# Reading the interface of a CutA1 minibinder

A proline sits between a histidine and a tyrosine in a loop of CutA1, the divalent ion tolerance protein of Methanococcus voltae. That loop and the helices beside it are the target surface for an 88-residue minibinder.

Target sequence: MILIYSTFPSLNSAKSISELLLEKKLIFCANFWEHNSLYLGKTSDTLDYNEKILKNMDDGNSQIITSYEVGVVYKTSSKNWNELCNLFSEIHPYSTPILLKINVEELNSEFKEHLSNYGFK

Starting binder: MSFEEVVEAARHSEEIIRFLLKINGIEGEVEVRPSRDEDGELVLEEKIYLPKDVDPEALARFLSLLSKHARRIARSEPNLRLWIVIIQ

Co-folded model of the target and the binder:
């Protein structure tokens, strides 16, 4: 079993992509939540989606960006990783999205059996 | 590239384009089918039917993603031409 973390610019994109992945049986479930992010940007970068400049930094080249986002965690099997990467390269709304693979060391046996009943392990 | 491979490429491209409309909140229809140009070369004919009152920001984002999709196909299938038509 693995967890996959990504972020999206809207609830609609997060929900729509999660539905597609469930329909293809590439994930067992998706958990998502709305949040605000702070991160580094360059003053030369074009702002996208919900991005706003929070502040310009003293070096004249950097800024702190704030953005509204939707975080998503997918539960799936490690065998689906490459197919998910390929699909996200086609449909993810961000130009440079994060896609983190998190290996699950252990999970409770009851949930492990539940996953296997749906063809996930 | 065989005609069967072009048919599968058409099915896949149609699925992706429909999905790009969906994530941008655009209610539209998509029809992608193999065709041939006047020289007999294989073409994917991509017809995208949009409502007349599409939000311009959503349309711009959709077109950006559509362009990325088209470039990906051109890179992987350099002998397959795309003919993209937007209909309102």
């Amino acid at each position: 079993m693995i967890l996959i973390y990504s972020t999206f610019p809207s609830l609609n994109s997060a929900k729509s992509i999660s539905e597609l992945l469930l329909e293809k049986k590439l994930i067992f479930c998706a958990n998502f939540w709305e949040h605000n992010s702070l991160y580094l940007g360059k003053t030369s970068d074009t702002l996208d989606y919900n991005e706003k400049i929070l502040k310009n930094m003293d070096d004249g080249n950097s800024q702190i960006i704030t953005s509204y986002e939707v975080g998503v965690v997918y539960k799936t099997s490690s065998k689906n990783w490459n197919e998910l990467c390929n699909l996200f390269s086609e449909i993810h709304p961000y130009s440079t999205p994060i896609l983190l693979k998190i290996n699950v060391e252990e999970l409770n046996s009851e949930f492990k059996e539940h996953l296997s009943n749906y063809g996930f392990k | 590239m065989s005609f069967e491979e072009v048919v599968e490429a058409a099915r896949h491209s149609e699925e992706i384009i429909r999905f790009l409309l969906k994530i941008n909140g655009i209610e539209g229809e998509v029809e992608v089918r193999p065709s041939r140009d006047e020289d007999g070369e294989l073409v994917l004919e991509e017809k995208i039917y949009l409502p007349k009152d599409v939000d311009p920001e959503a349309l711009a984002r959709f077109l950006s993603l559509l362009s990325k999709h088209a470039r990906r196909i051109a890179r992987s299938e350099p002998n397959l031409r795309l003919w993209i038509v937007i209909i309102q």

Every structure and binding outcome here comes from computation, with nothing measured. Each design mutates the parent sequence, meaning the best binder so far, and is compared with it. Mutated positions always belong to the binder. The starting binder has no reliable predicted pose.

## The proline loop and its surroundings

Does histidine in place of Leu65, in helix 2, give better affinity than the starting binder has?

Prediction: yes, better affinity. A pose emerges in which His65 rests on the target's Pro93 and hydrogen-bonds to its backbone, a bond no leucine side chain can make. This design becomes the parent.

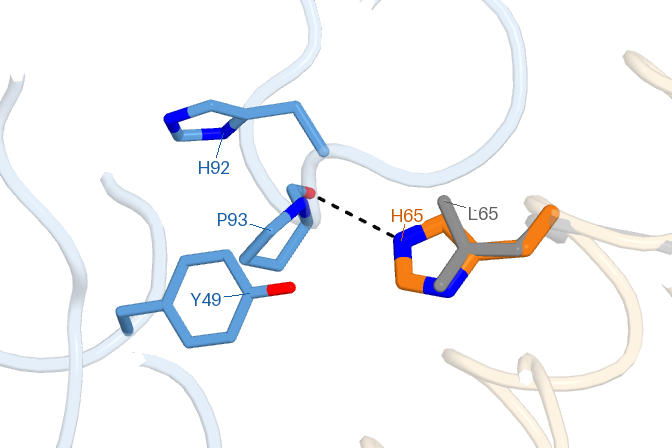
Histidine in place of Leu65 near target Tyr49, His92 and Pro93, with the old side chain gray, the new one orange and the target's residues blue. Each close-up shows one of several predicted models, with close polar atoms joined by dashes; the description keeps to bonds found in a majority of the models.

With leucine in place of Lys22, in helix 1, does binding match, exceed or fall short of the parent's?

Prediction: it falls short. Lys22 forms a salt bridge with target Glu19, lies against Ser16 and makes a backbone hydrogen bond with Asn12. Leucine leaves the pose uncertain, plausibly because the charge pair is gone.

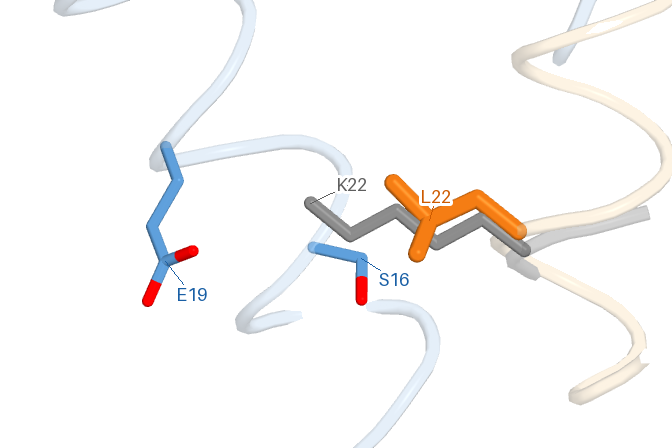
Leucine in place of Lys22, with target Ser16 and Glu19.

How does arginine in place of Lys68, in helix 2, affect the binder?

Prediction: it probably outperforms the parent. Lysine hydrogen-bonds to the target backbone at Ser89, while arginine's broad tip also reaches it at Glu90, His92 and Tyr94. Those extra bonds may explain the gain, and Arg68 is kept.

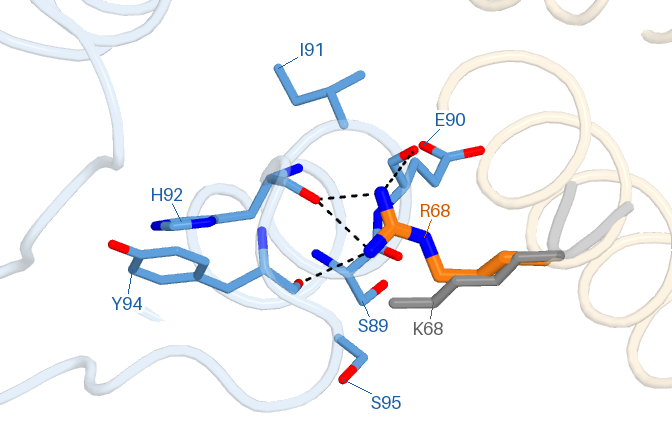
Arginine in place of Lys68, with target Ser89, Glu90, His92 and Tyr94.

What does methionine in place of Arg61, in helix 2, do to affinity?

Prediction: it lowers it. Both side chains lie against target Tyr49, but only arginine forms a salt bridge with Asp48. Contacts also shift around binder residues 65 and 68, though the lost charge is the simplest explanation.

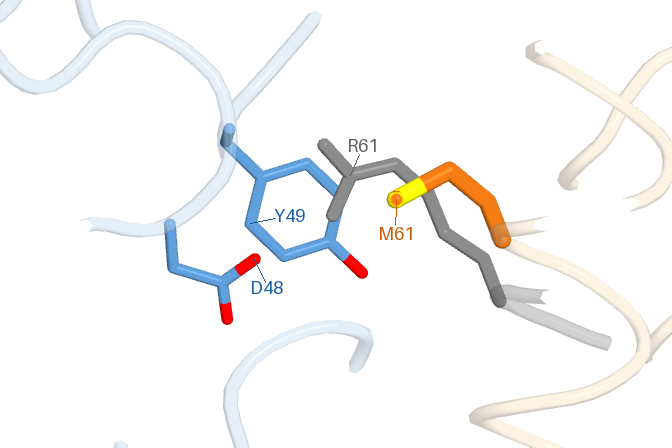
Methionine in place of Arg61, with target Asp48 and Tyr49.

Is binding diminished with asparagine in place of both His12, in helix 1, and Arg68?

Prediction: yes, greatly diminished. In the parent, His12 hydrogen-bonds to target Glu90 and Arg68 to the nearby backbone. The double mutant has no dependable pose. Asparagine may lack the reach, but the two effects cannot be separated.

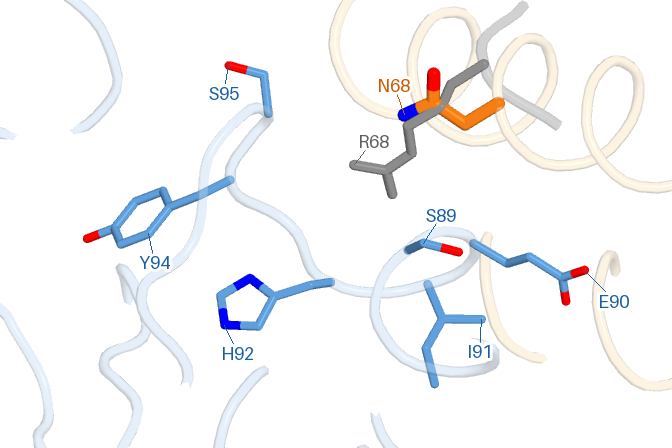
Asparagine in place of Arg68, with target Ser89, Glu90, His92 and Tyr94.

## The face of helix 1

Does arginine in place of Leu20 improve on the parent's affinity?

Prediction: no, far poorer affinity. The binder's Leu20 only grazes target Glu90 and Ile91, yet arginine leaves no convincing pose. Such light contact does not explain the drop; perhaps leucine supports the binder's own fold.

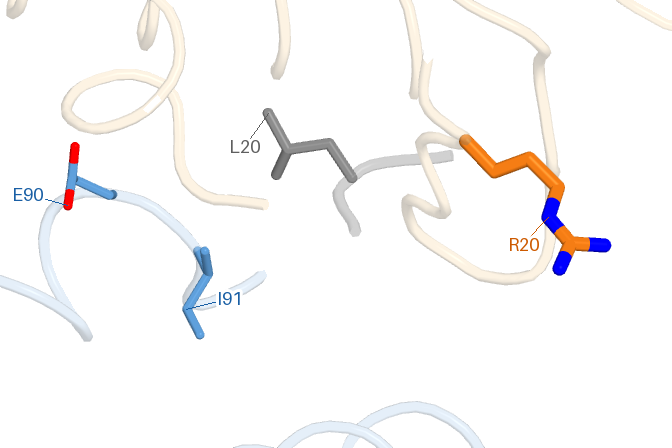
Arginine in place of Leu20, laid onto the parent's pose, with target Glu90 and Ile91.

With tyrosine in place of Ile23, is the parent's binding retained, exceeded or reduced?

Prediction: it is sharply reduced. Ile23 nestles against target Pro93, whereas the tyrosine design cannot be placed with confidence. A large ring with a polar tip may not fit this nonpolar spot.

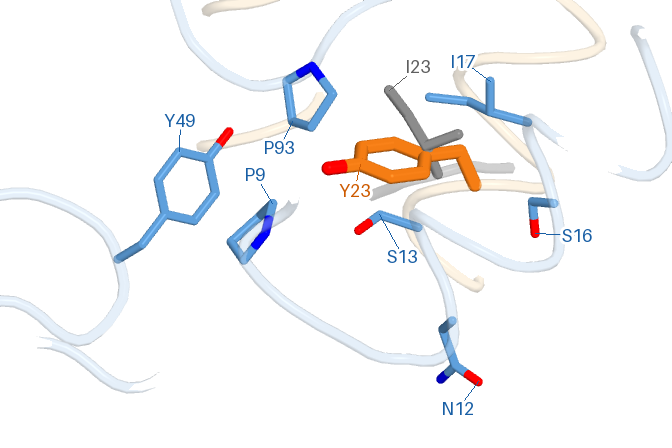
Tyrosine in place of Ile23, with target Ser13, Ile17, Tyr49 and Pro93.

How does the binder fare with leucine in place of Phe19?

Prediction: it probably beats the parent. Leucine keeps phenylalanine's contacts with target Ser16, Ile17 and Ile91, giving up the one with Leu20. Meanwhile, binder Glu15 meets target Leu20 and binder Ile23 meets target Ile17, suggesting that a smaller side chain lets the helix settle. Leu19 is carried forward.

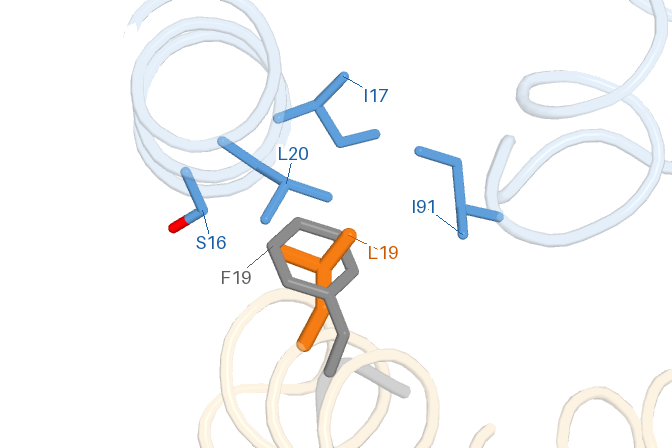
Leucine in place of Phe19, with target Ser16, Ile17, Leu20 and Ile91.

What happens to affinity with phenylalanine in place of Ile16?

Prediction: it drops steeply. Ile16 sits against target Ile91, and with phenylalanine there is no longer a trustworthy pose. Both are hydrophobic, so the ring's size or shape is the likely problem.

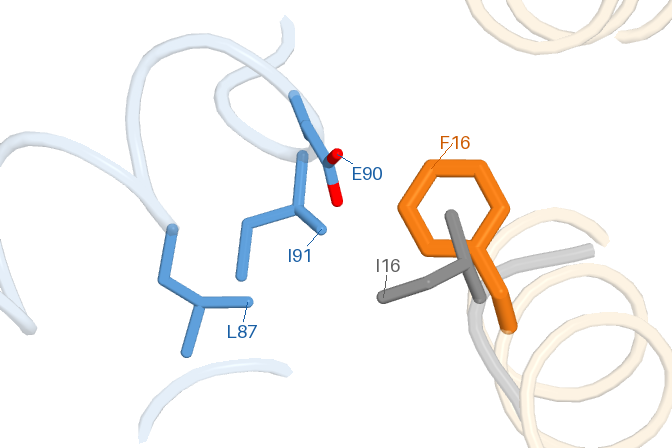
Phenylalanine in place of Ile16, with target Leu87, Glu90 and Ile91.

Does leucine in place of Ile23 weaken binding?

Prediction: yes, it is weaker. Leucine keeps isoleucine's contacts with target Ser13 and Ile17 but misses Pro93. Binder His65 also leaves that proline for target Glu90 and Ile91. Moving a single branch point seems enough to disturb the neighbouring helix.

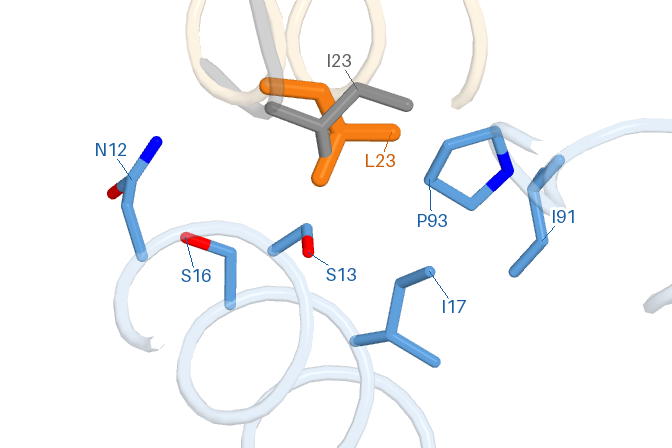
Leucine in place of Ile23, with target Ser13, Ile17 and Pro93.

Does isoleucine in place of Glu15 give better affinity?

Prediction: no, about equal affinity. Glu15 leans on target Leu20 and forms a salt bridge with Lys24, while isoleucine merely brushes Leu20. That bridge appears dispensable, and the parent stays as it is.

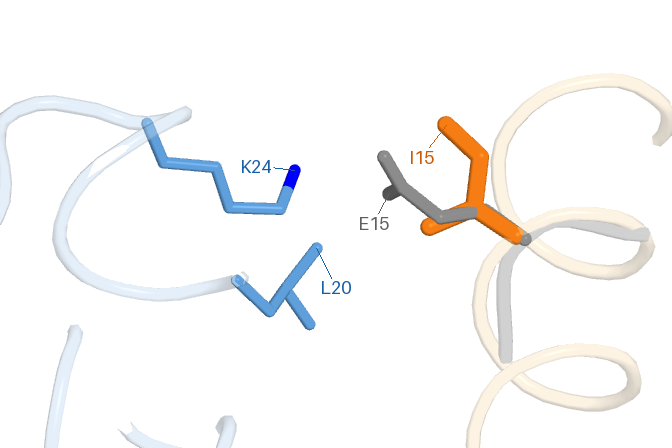
Isoleucine in place of Glu15, with target Leu20 and Lys24.

## Both helices and the rim

With serine in place of Arg61 and threonine in place of Arg68, does binding hold, rise or fall?

Prediction: it falls far short of the parent's. The salt bridge to target Asp48 disappears, as do the hydrogen bonds to the backbone of Glu90 and His92. The short replacements only skim the target's loops, and the binder shifts position. Either mutation, or both, could be responsible.

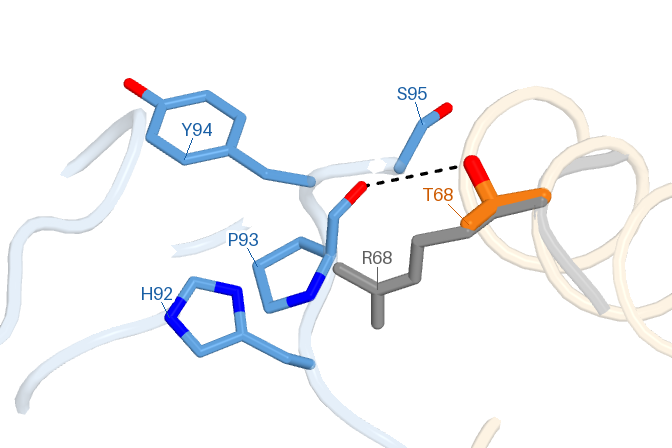
Threonine in place of Arg68, with the old binder laid onto the new pose beside target His92, Pro93, Tyr94 and Ser95.

How do arginine in place of Leu63 and tyrosine in place of Arg72, both in helix 2, affect the binder?

Prediction: the design probably outperforms the parent. Neither residue at 63 keeps steady contact with the target. Tyr72 still lies on target Glu90 but loses arginine's contacts with Ser89, while binder His69 gains a hydrogen bond to Glu90. The credit cannot be assigned to one mutation, and both are kept.

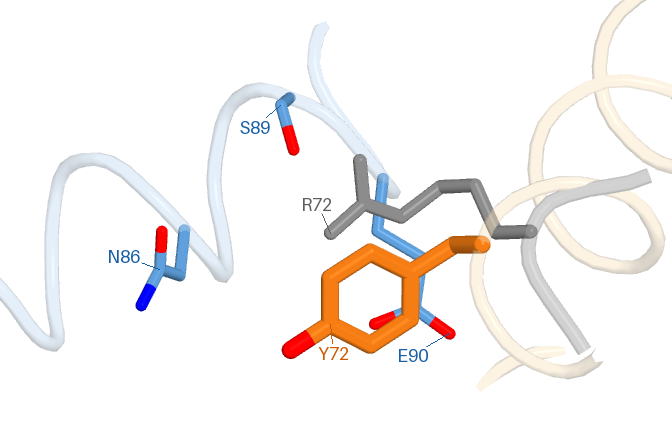
Tyrosine in place of Arg72, with target Asn86, Ser89 and Glu90.

What do histidine in place of Arg11, in helix 1, and phenylalanine in place of Leu19 do to affinity?

Prediction: they lower it. His11 makes no lasting contact, removing a positive charge from beside target Lys24. Phe19 regains target Leu20, but binder Glu15 loses it, and binder Lys22 parts from target Asn12 and Ser16. This fits the earlier preference for Leu19, although His11 may contribute.

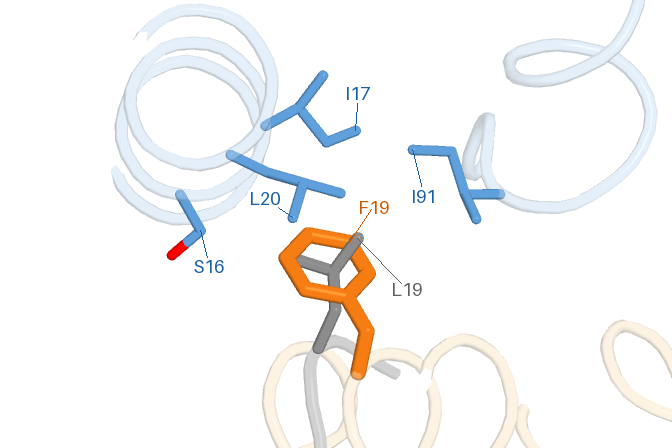
Phenylalanine in place of Leu19, with target Ser16, Ile17, Leu20 and Ile91.

Is binding diminished with histidine in place of Ile16 and asparagine in place of His65?

Prediction: yes, severely. In the parent, Ile16 touches target Glu90 and Ile91, and His65 holds Pro93. The new design has no credible pose. A polar ring at 16 and a missing ring at 65 are both plausible causes.

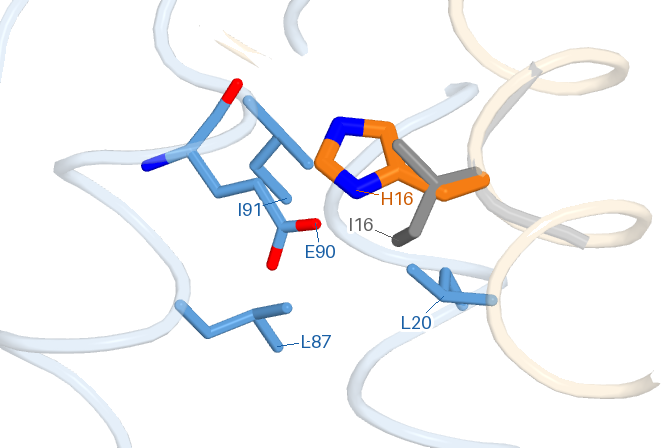
Histidine in place of Ile16, laid onto the parent's pose, with target Leu87, Glu90 and Ile91.

Do lysine in place of Arg11 and arginine in place of Tyr72 give better affinity?

Prediction: no, about the same. Lys11 has no steady contact with the target, where Arg11 sat near the like charge of Lys24. Arg72 touches target Glu90 and restores the hydrogen bond to Ser89. The tie hints that tyrosine is not essential at 72, and the parent is unchanged.

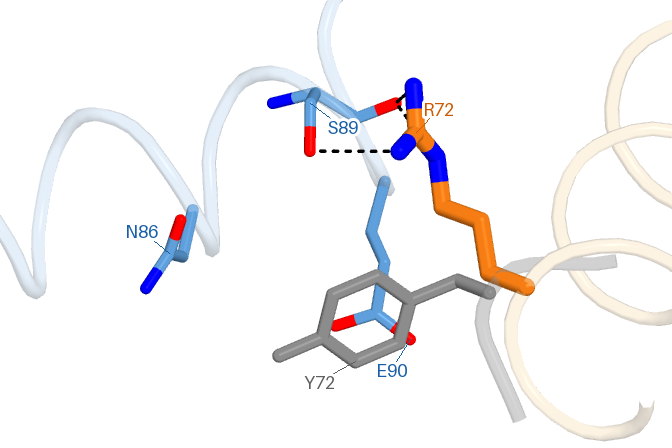
Arginine in place of Tyr72, with target Asn86, Ser89 and Glu90.

With valine in place of Ile16 and lysine in place of Arg68, does binding match, exceed or fall short of the parent's?

Prediction: it exceeds it. Val16 keeps target Ile91 and releases Glu90, against which binder Lys68 and His12 now pack. By this stage Arg68 hydrogen-bonds only to the backbone of target His92, and lysine preserves that bond. This may be why arginine's earlier advantage does not carry over, though neither mutation is isolated. Both are kept.

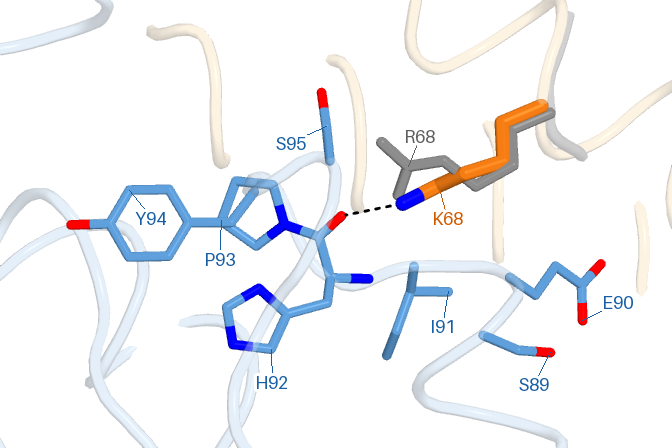
Lysine in place of Arg68, with target Glu90, His92 and Pro93.

## What the CutA1 surface asks for

That design is the best overall, with a confidently modelled interface and predicted binding far better than the starting binder's.

Final binder: MSFEEVVEAARHSEEVIRLLLKINGIEGEVEVRPSRDEDGELVLEEKIYLPKDVDPEALARFRSHLSKHARYIARSEPNLRLWIVIIQ

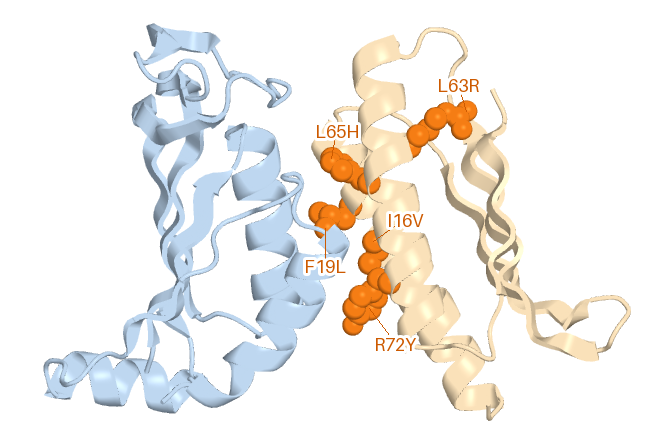
The final complex, with the target pale blue, the binder pale orange and side chains that differ from the start as orange spheres.

On helix 1, the predictions favor compact aliphatic side chains against the target's Ile17 and Ile91: valine or isoleucine at 16, leucine at 19 and isoleucine at 23. They also favor keeping binder Leu20, and Lys22 opposite target Glu19.

On helix 2, they favor Arg61 for target Asp48 and Tyr49, histidine at 65 for Pro93, and a long, positively charged side chain at 68 to reach the backbone around His92. Binder His12, His69 and Tyr72 surround target Glu90, while positions 11, 15 and 72 appear more forgiving.

The predictions argue against aromatic rings at 16, 19 and 23, arginine at 20, uncharged replacements at 22 or 61 and, on the evidence of paired mutations only, short side chains at 68.